# Fitting an antibody to the helical face of a bacterial enzyme

The surface this antibody covers is almost entirely helical. It belongs to a putative bacterial pterin-4-alpha-carbinolamine dehydratase, and it mixes small alanines and threonines with a methionine, several glutamates, an arginine and a lysine.

The target sequence is: MKTPLLSSEELTASLATLNGWAVEGKEIVKTFKFAAYLAGIDFVSKLGHAAEAMNHHPDLIVGWRKVTVKLSTHSAGGLTELDLTLAREAEKIASA

The binder is an antibody Fv, which starts as: VH: EVQLQQSGADLVKPGASVKLSCTASGFTHTNYWIHWVKQRPEQGLEWIGRIFLKNGYTKYDPKFQGKATITTDTSSNTAYLQLSSLTSEDTAVYYCASEPRGYYDAMEYWGQGTSVTVSS VL: DIQMTQSPASLSASVGETVTITCRASGNILTWFAWYQQKQGKSPQLLVYSASNLADGVPSRFSGSGSGTQYSLKINSLQPEDFGSYYCQHHFLLSVTFGGGTKLEIK

Backbone model:
Amino acid sequence: MKTPLLSSEELTASLATLNGWAVEGKEIVKTFKFAAYLAGIDFVSKLGHAAEAMNHHPDLIVGWRKVTVKLSTHSAGGLTELDLTLAREAEKIASA
Amino acid sequence: EVQLQQSGADLVKPGASVKLSCTASGFTHTNYWIHWVKQRPEQGLEWIGRIFLKNGYTKYDPKFQGKATITTDTSSNTAYLQLSSLTSEDTAVYYCASEPRGYYDAMEYWGQGTSVTVSS
Amino acid sequence: DIQMTQSPASLSASVGETVTITCRASGNILTWFAWYQQKQGKSPQLLVYSASNLADGVPSRFSGSGSGTQYSLKINSLQPEDFGSYYCQHHFLLSVTFGGGTKLEIK
Repeated sequence: MKTPLLSSEELTASLATLNGWAVEGKEIVKTFKFAAYLAGIDFVSKLGHAAEAMNHHPDLIVGWRKVTVKLSTHSAGGLTELDLTLAREAEKIASA
Repeated sequence: EVQLQQSGADLVKPGASVKLSCTASGFTHTNYWIHWVKQRPEQGLEWIGRIFLKNGYTKYDPKFQGKATITTDTSSNTAYLQLSSLTSEDTAVYYCASEPRGYYDAMEYWGQGTSVTVSS
Repeated sequence: DIQMTQSPASLSASVGETVTITCRASGNILTWFAWYQQKQGKSPQLLVYSASNLADGVPSRFSGSGSGTQYSLKINSLQPEDFGSYYCQHHFLLSVTFGGGTKLEIK
């Protein structure tokens, strides 16, 4: 059974429970900022392990003391609960 | 100090509906979840669903779809649980519990519970 | 749906003993996991969140551990006030499931 797409209404309401995530096309995106470059690398490593455990992977763009996280469910052609779950995981890792 | 105050005990007839309330105090914002949890006599905990106080976004356990309706009145920091078409299986204590937004992933504060008894 | 299997269902122990309660999830829940204590006639109370973090006011004789699919609550040197029921809980994939509970009784 495929994971169902989030309706635009459900997506809007659920994203309001998170801070700083924006919808860009078929993706949700947030840029996380860090006090040091290596803190961003550590964040990427931890989020990468979580993504592998879920078998659901973000695109990650590492910059100077920042990491941009992009999430989508390609097999569903949009956004699903898996994208929200990994967004929550990213928030948990970043706040730790 | 955060506190959750629940409405009083109800004795109801089969087939009727009941609406329970849970009023939060001590929060300085509305960015938090209220959960509803069922506990039958001498039984474990069952999650019914949750509501985000700020915008009324809900999520239910599939088992309670159609049985339970969770609503909120953000002006009074109150969440409601309505149970419909009551049967003896609905006899239980019902708890509300809060989950602060952010890195908490657990029900940190609990109400005192509301006993609902369904008798013929 | 991710199921939680909590064991044992009941446990008898003496004051001063060390006990361990376990929960197994049917899939990886990435430490979206909590432990609750419920004393008879009372509401549940949070003990551990994020698998290993003690809630405020919880004595250090309690400890949580685990990751992935396996989680444990350890209680060192049991005190009289520790007897009651214990529940695990996951909050993964935007859903919540409680374990079946463990009743901890004085021997």

Binder residues are marked VH or VL and numbered sequentially along each chain. Each trial changes the parent, meaning the best design so far. All structures and outcomes here come from computation, with no laboratory measurement behind them.

## Trial 1: Four changes across both chains

Is the binder improved by VH Phe52→Pro / VH Tyr103→Lys / VL Thr31→Val / VL His91→Asn? It appears not; predicted binding worsens sharply.

In the parent, VH Phe52 rests against target Ala16 and Thr17, and VL Thr31 hydrogen-bonds to target Lys92 through both backbone and side chain. VH Tyr103 and VL His91 only graze target Ser95 and Arg88, respectively. The variant cannot be placed reliably on the target. Losing the phenyl ring or the threonine hydroxyl could matter, but no single change can be blamed.

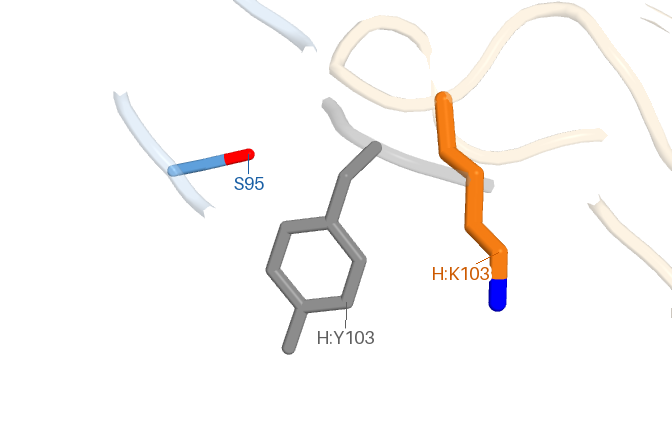
VH Tyr103→Lys near target Ser95, with the variant overlaid on the parent's pose, the old side chain gray, the new one orange and the target blue. Here and below, any dashes link polar atoms that lie close in one sampled model; only those that persist from model to model count as bonds in the text.

## Trial 2: VL Leu93→Ile

Where does VL Leu93→Ile land relative to the parent? Far below it, in the prediction.

VL Leu93, in CDR-L3, lies against target Thr85, and with isoleucine no dependable binding pose emerges. The two side chains are the same size, but isoleucine branches closer to the backbone, so this spot may be sensitive to shape.

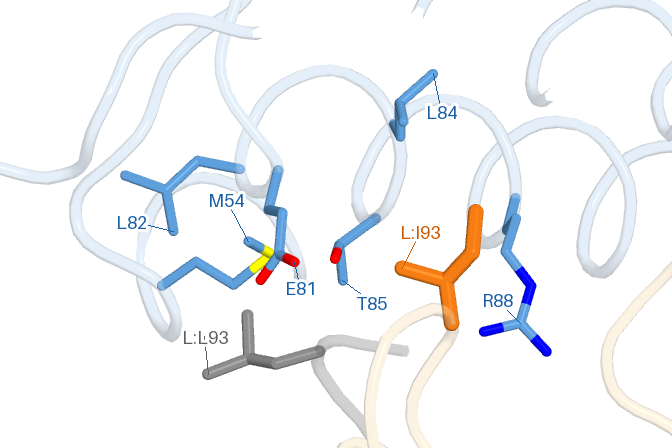
VL Leu93→Ile overlaid on the parent's pose, near target Met54, Glu81, Leu82 and Thr85.

## Trial 3: VL Leu94→Ser

If we ordered VL Leu94→Ser, should we expect better or worse binding? Neither; it is predicted to be about the same.

VL Leu94 sits against target Glu81, Leu84 and Arg88, whereas serine only brushes target Glu10, Glu81 and Arg88. Since the packing goes at no apparent cost, the leucine probably contributes little overall.

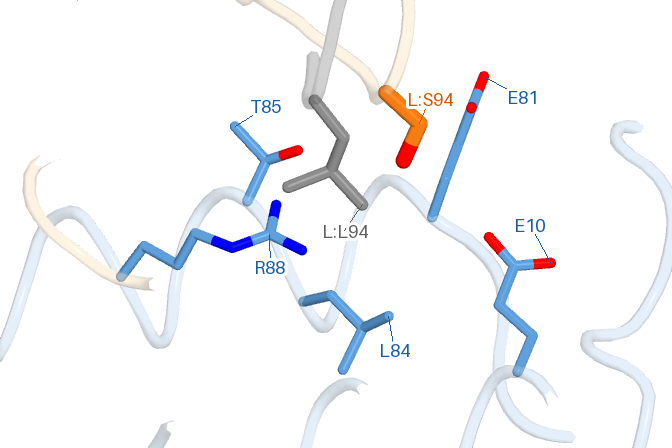
VL Leu94→Ser among target Glu10, Glu81, Leu84, Thr85 and Arg88.

## Trial 4: VL Leu94→Gly

Does VL Leu94→Gly improve the binder? It appears so; predicted binding rises, and the change is carried forward.

The leucine's packing gives way to a hydrogen bond between the glycine backbone and target Glu81. Serine is also small but brings no gain, so size alone is an unlikely explanation. Glycine can adopt backbone angles that other residues resist, which may let the loop turn toward the glutamate.

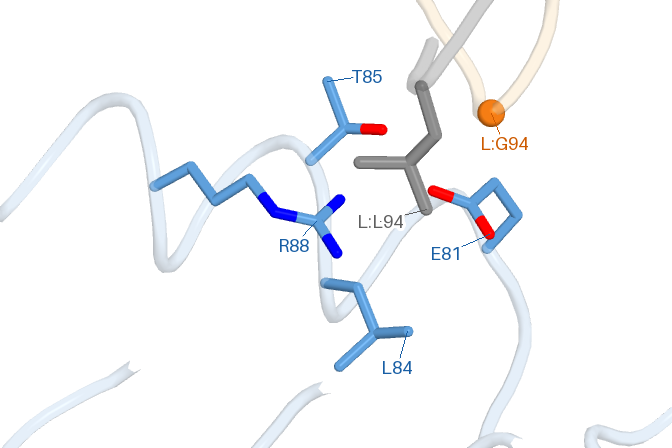
VL Leu94→Gly beside target Glu81, Leu84, Thr85 and Arg88.

## Trial 5: VH Asn55→Asp

Where does VH Asn55→Asp stand against the new parent? Its computed binding falls far below.

VH Asn55, in CDR-H2, hydrogen-bonds to the backbone of target Glu9. Aspartate makes only glancing contact with target Glu9, Thr12 and Ala13. It lacks the amide's hydrogen-bond donor and brings negative charge to an acidic patch, which probably outweighs a salt bridge gained between VH Lys59 and target Glu81.

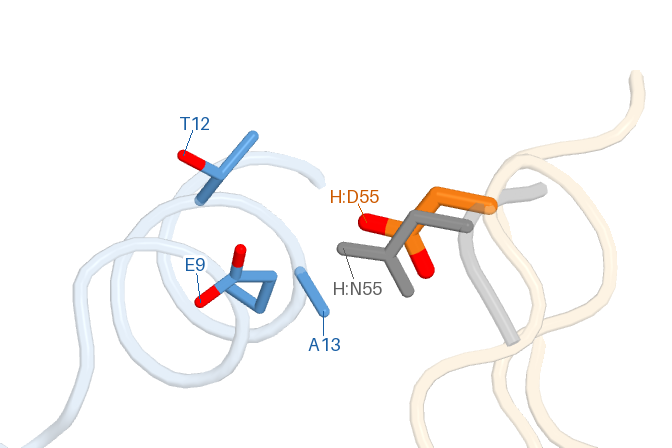
VH Asn55→Asp next to target Glu9, Thr12 and Ala13.

## Trial 6: VL Asn28→Tyr

Would VL Asn28→Tyr bind better or worse than the parent? Much worse, according to the prediction.

VL Asn28 sits at the rim, just reaching target Ala53, and the tyrosine variant has no trustworthy pose. A bulky ring might crowd the rim or disturb CDR-L1, but so faint a contact does not explain so large a loss.

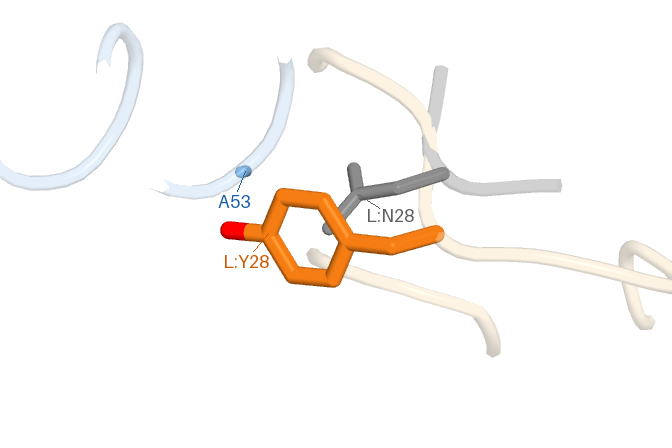
VL Asn28→Tyr near target Ala53.

## Trial 7: VL Leu93→Tyr

Is VL Leu93→Tyr an improvement? It appears not; modelled binding weakens.

Tyrosine keeps the leucine's contact with target Thr85 and also reaches target Met54 and Leu82. Elsewhere, VH Gly102 gains a backbone hydrogen bond to target Thr17, while VL Leu30 loses one to target Lys92. The larger ring may shift how the antibody sits. Together with the isoleucine result, this suggests that fit matters more here than added contact.

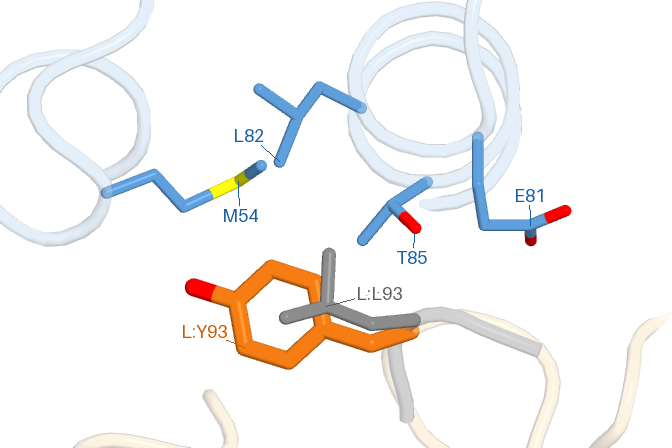
VL Leu93→Tyr with target Met54, Glu81, Leu82 and Thr85.

## Trial 8: VH Tyr57→Phe

Where does VH Tyr57→Phe land relative to the parent? Above it in predicted binding, so it becomes the new parent.

Both rings lie against target Glu9 and Glu10, but phenylalanine gives up the hydrogen bond to Glu10. Farther away, VH Tyr103 settles against target Leu18 and Arg88, and VH Arg50 comes close to that same arginine, normally an unfavorable pairing of like charges. Perhaps the ring does the useful work, and removing the hydroxyl lets the interface settle better overall.

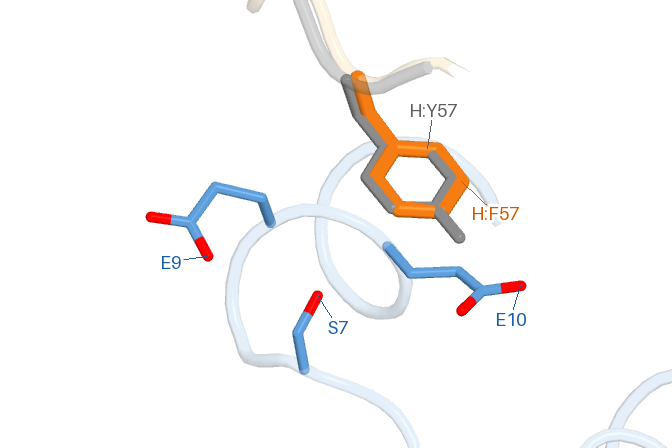
VH Tyr57→Phe beside target Ser7, Glu9 and Glu10.

## Trial 9: Four changes in three loops

Suppose we order VH Thr30→Asn / VH Arg101→Pro / VH Gly102→Lys / VL Trp32→Phe: is binding better or worse? Better; predicted binding improves, and all four changes are kept.

VL Trp32 rests on target Arg88 and Lys92 and hydrogen-bonds to target Glu89. The smaller phenylalanine loses that bond but lies against all three, plus target Thr85. VH Pro101 presses on target Thr17, which the arginine only skimmed. VH Lys102 loses the glycine's faint contacts, and VH position 30 has no lasting contact either way.

Around them, VH Asp105 gains a salt bridge to target Lys92, VH Tyr104 meets target Arg88, and VL Leu93 reaches target Glu81. VH Tyr103 leaves target Leu18 and Arg88, and VH Phe52 leaves target Thr17. This trial alone cannot divide the credit.

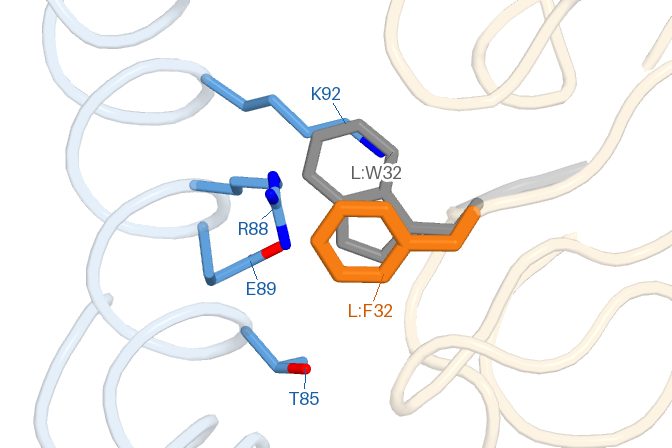
VL Trp32→Phe against target Thr85, Arg88, Glu89 and Lys92.

## Trial 10: VH Thr58→Ala

Is the binder improved by VH Thr58→Ala? It appears not; predicted binding is about the same, and the parent stays.

Neither residue holds a contact with the target. Although its neighbors VH Phe57 and VH Lys59 are in the interface, this side chain probably points elsewhere.

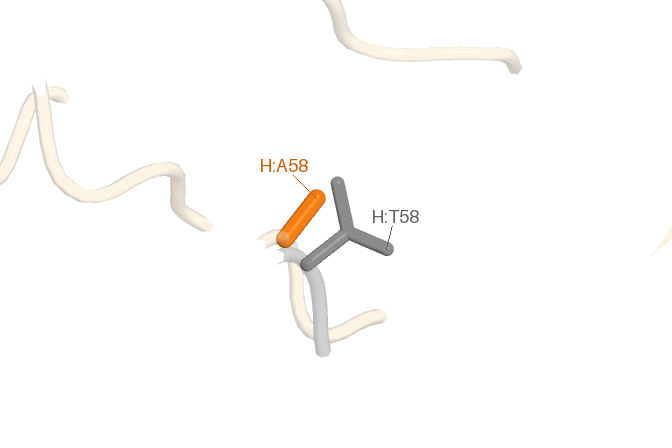
VH Thr58→Ala, with no target residue close enough to draw.

## Trial 11: VL His91→Asp

How does VL His91→Asp place against the parent? Below it in computed binding.

VL His91 has no persistent target contact in this parent. Aspartate forms salt bridges with target Arg88 and Lys92, plus a backbone hydrogen bond to that lysine, but the antibody takes a different pose. The new charge pairs may not repay what the rearrangement costs.

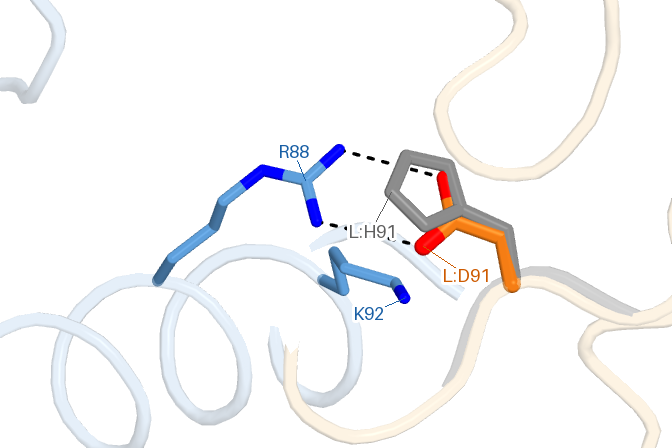
VL His91→Asp near target Arg88 and Lys92, with the parent overlaid on the new pose.

## Trial 12: VL Gly94→Asp

Should we expect VL Gly94→Asp to bind better or worse? Worse; predicted binding drops steeply.

The glycine's backbone bond to target Glu81 disappears. In an altered pose, aspartate touches and hydrogen-bonds to target Thr85 and forms a salt bridge with target Arg88. Reduced backbone freedom and repulsion from target Glu81 could both disfavor the original arrangement.

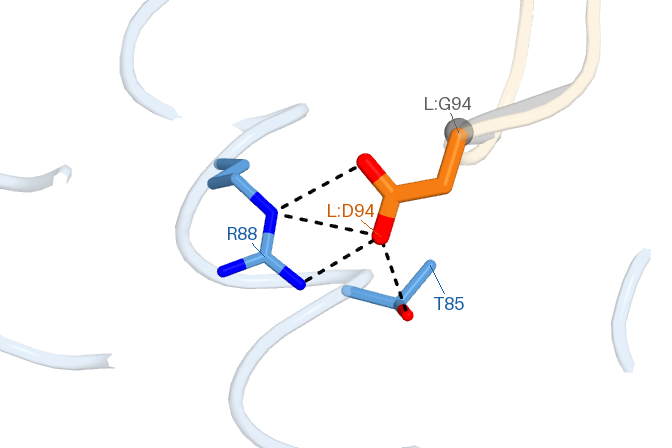
VL Gly94→Asp near target Thr85 and Arg88, with the parent overlaid on the new pose.

## Trial 13: VH Ala106→Gly

Does VH Ala106→Gly help? It appears not; modelled binding stays level, and alanine is retained.

Neither residue steadily touches the target. VH Pro101 loses its contact with target Thr17 in this variant, which suggests that this particular contact is dispensable.

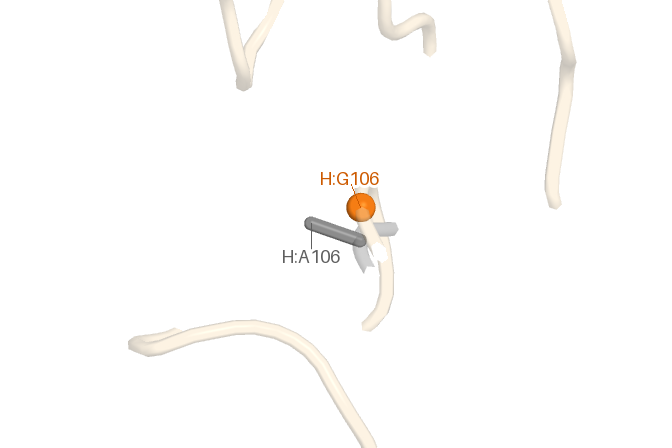
VH Ala106→Gly, with no target residue near enough to show.

## Trial 14: Four changes around the interface

Where does VH Phe52→Tyr / VL Asn28→Ala / VL Phe32→Gly / VL Leu93→Asn land? Far below the parent in predicted binding.

In the parent, VH Phe52 covers target Ala13 and Ala16, and VL Asn28 grazes target Ala53. VL Phe32 spans target Thr85, Arg88, Glu89 and Lys92, while VL Leu93 meets target Glu81, Leu82 and Thr85. The variant finds no convincing placement. Stripping two nonpolar side chains from the same helix is a plausible cause, though the four effects cannot be separated.

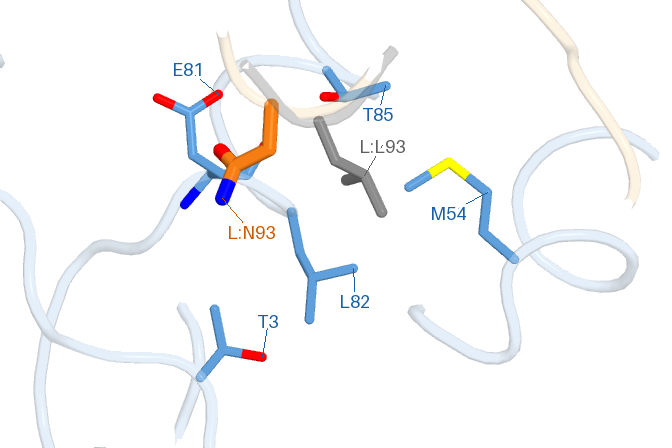
VL Leu93→Asn overlaid on the parent's pose, near target Met54, Glu81, Leu82 and Thr85.

## Trial 15: VL Phe32→Trp

If we ordered the reversal VL Phe32→Trp, would it bind better or worse? Worse; predicted binding drops.

Tryptophan recovers its hydrogen bond to target Glu89 but no longer lies against target Thr85. VH Phe52 regains target Thr17, yet VH Asp105 loses its salt bridge to target Lys92, and VL Leu93 loses target Glu81 and Leu82. This isolates one change from trial 9 and shows that phenylalanine is favored in this setting, perhaps because the smaller ring lets neighboring loops close in.

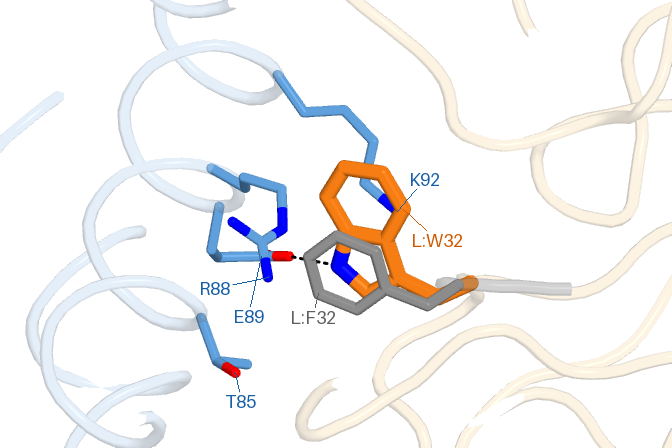
VL Phe32→Trp against target Thr85, Arg88, Glu89 and Lys92.

## Trial 16: VH His29→Phe

Is the binder improved by VH His29→Phe? It appears not; the prediction hardly moves, and the parent stands.

Neither ring makes lasting contact with the target, so the extra hydrophobicity in CDR-H1 probably has nothing on the target to work against.

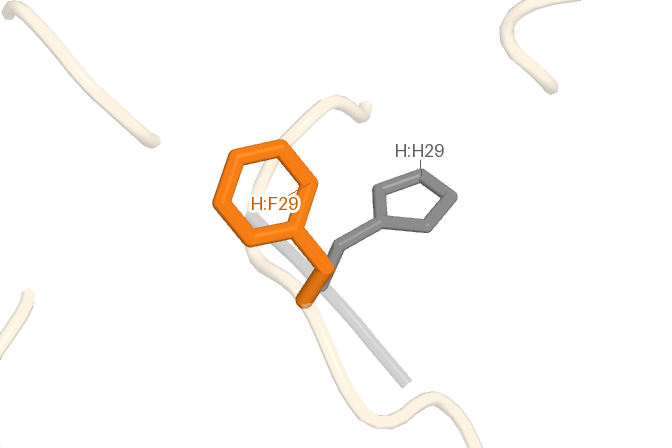
VH His29→Phe, with no target residue within drawing range.

## Trial 17: VH Phe52→His

Where does VH Phe52→His land relative to the parent? Below it in predicted binding.

Phenylalanine covers target Ala13 and Ala16, while histidine keeps only Ala13. VH Asn31 gains a hydrogen bond to the backbone of target Ala16, apparently without making up the loss. A smaller, more polar ring is probably a poorer cover for these methyl groups.

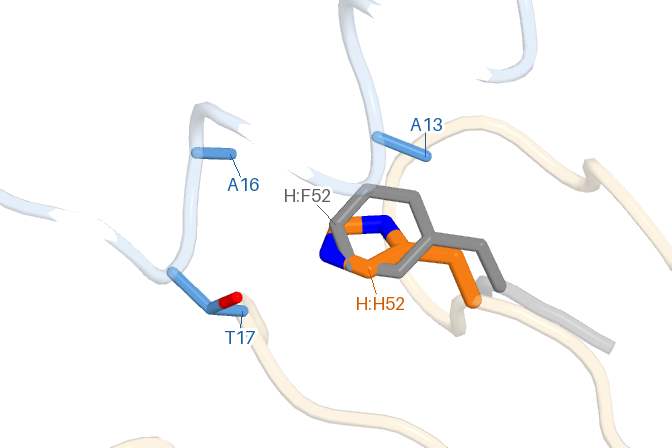
VH Phe52→His beside target Ala13, Ala16 and Thr17.

## What this target wants from a binder

The best design is the one from trial 9, predicted to bind far better than the start. It carries VH Thr30→Asn / VH Tyr57→Phe / VH Arg101→Pro / VH Gly102→Lys / VL Trp32→Phe / VL Leu94→Gly.

Its sequence is: VH: EVQLQQSGADLVKPGASVKLSCTASGFTHNNYWIHWVKQRPEQGLEWIGRIFLKNGFTKYDPKFQGKATITTDTSSNTAYLQLSSLTSEDTAVYYCASEPPKYYDAMEYWGQGTSVTVSS VL: DIQMTQSPASLSASVGETVTITCRASGNILTFFAWYQQKQGKSPQLLVYSASNLADGVPSRFSGSGSGTQYSLKINSLQPEDFGSYYCQHHFLGSVTFGGGTKLEIK

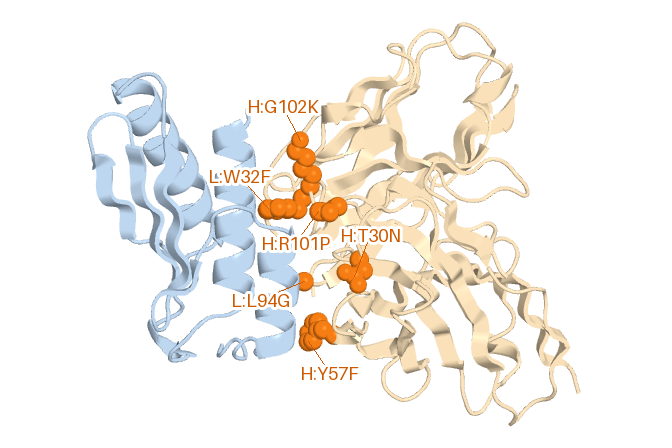
The final complex, with the target pale blue, the binder pale orange and side chains that differ from the start as orange spheres.

Along the target helix spanning Glu81 to Lys92, the predictions favor closely fitted nonpolar side chains: phenylalanine over tryptophan at VL 32, and leucine over isoleucine or tyrosine at VL 93. At VL 94 they favor glycine, whose backbone bonds to target Glu81. VL Thr31 and VH Asp105 hold target Lys92, and VL Leu30 and VL Phe92 cover target Met54, though none of these four is tested alone.

Along the target helix spanning Glu9 to Thr17, they favor phenylalanine at VH 52 and VH 57, with a neutral hydrogen-bond donor, asparagine, at VH 55. VH Lys59 supplies a positive partner for target Glu10 and Glu81.

The predictions argue against aspartate at VH 55, VL 91 or VL 94, even where it makes new salt bridges, and against tyrosine at VL 28. The changes tried at VH 29, 58 and 106, away from the target, make little difference. Overall, they favor side chains that fit the existing pose over ones that add contacts by disturbing it.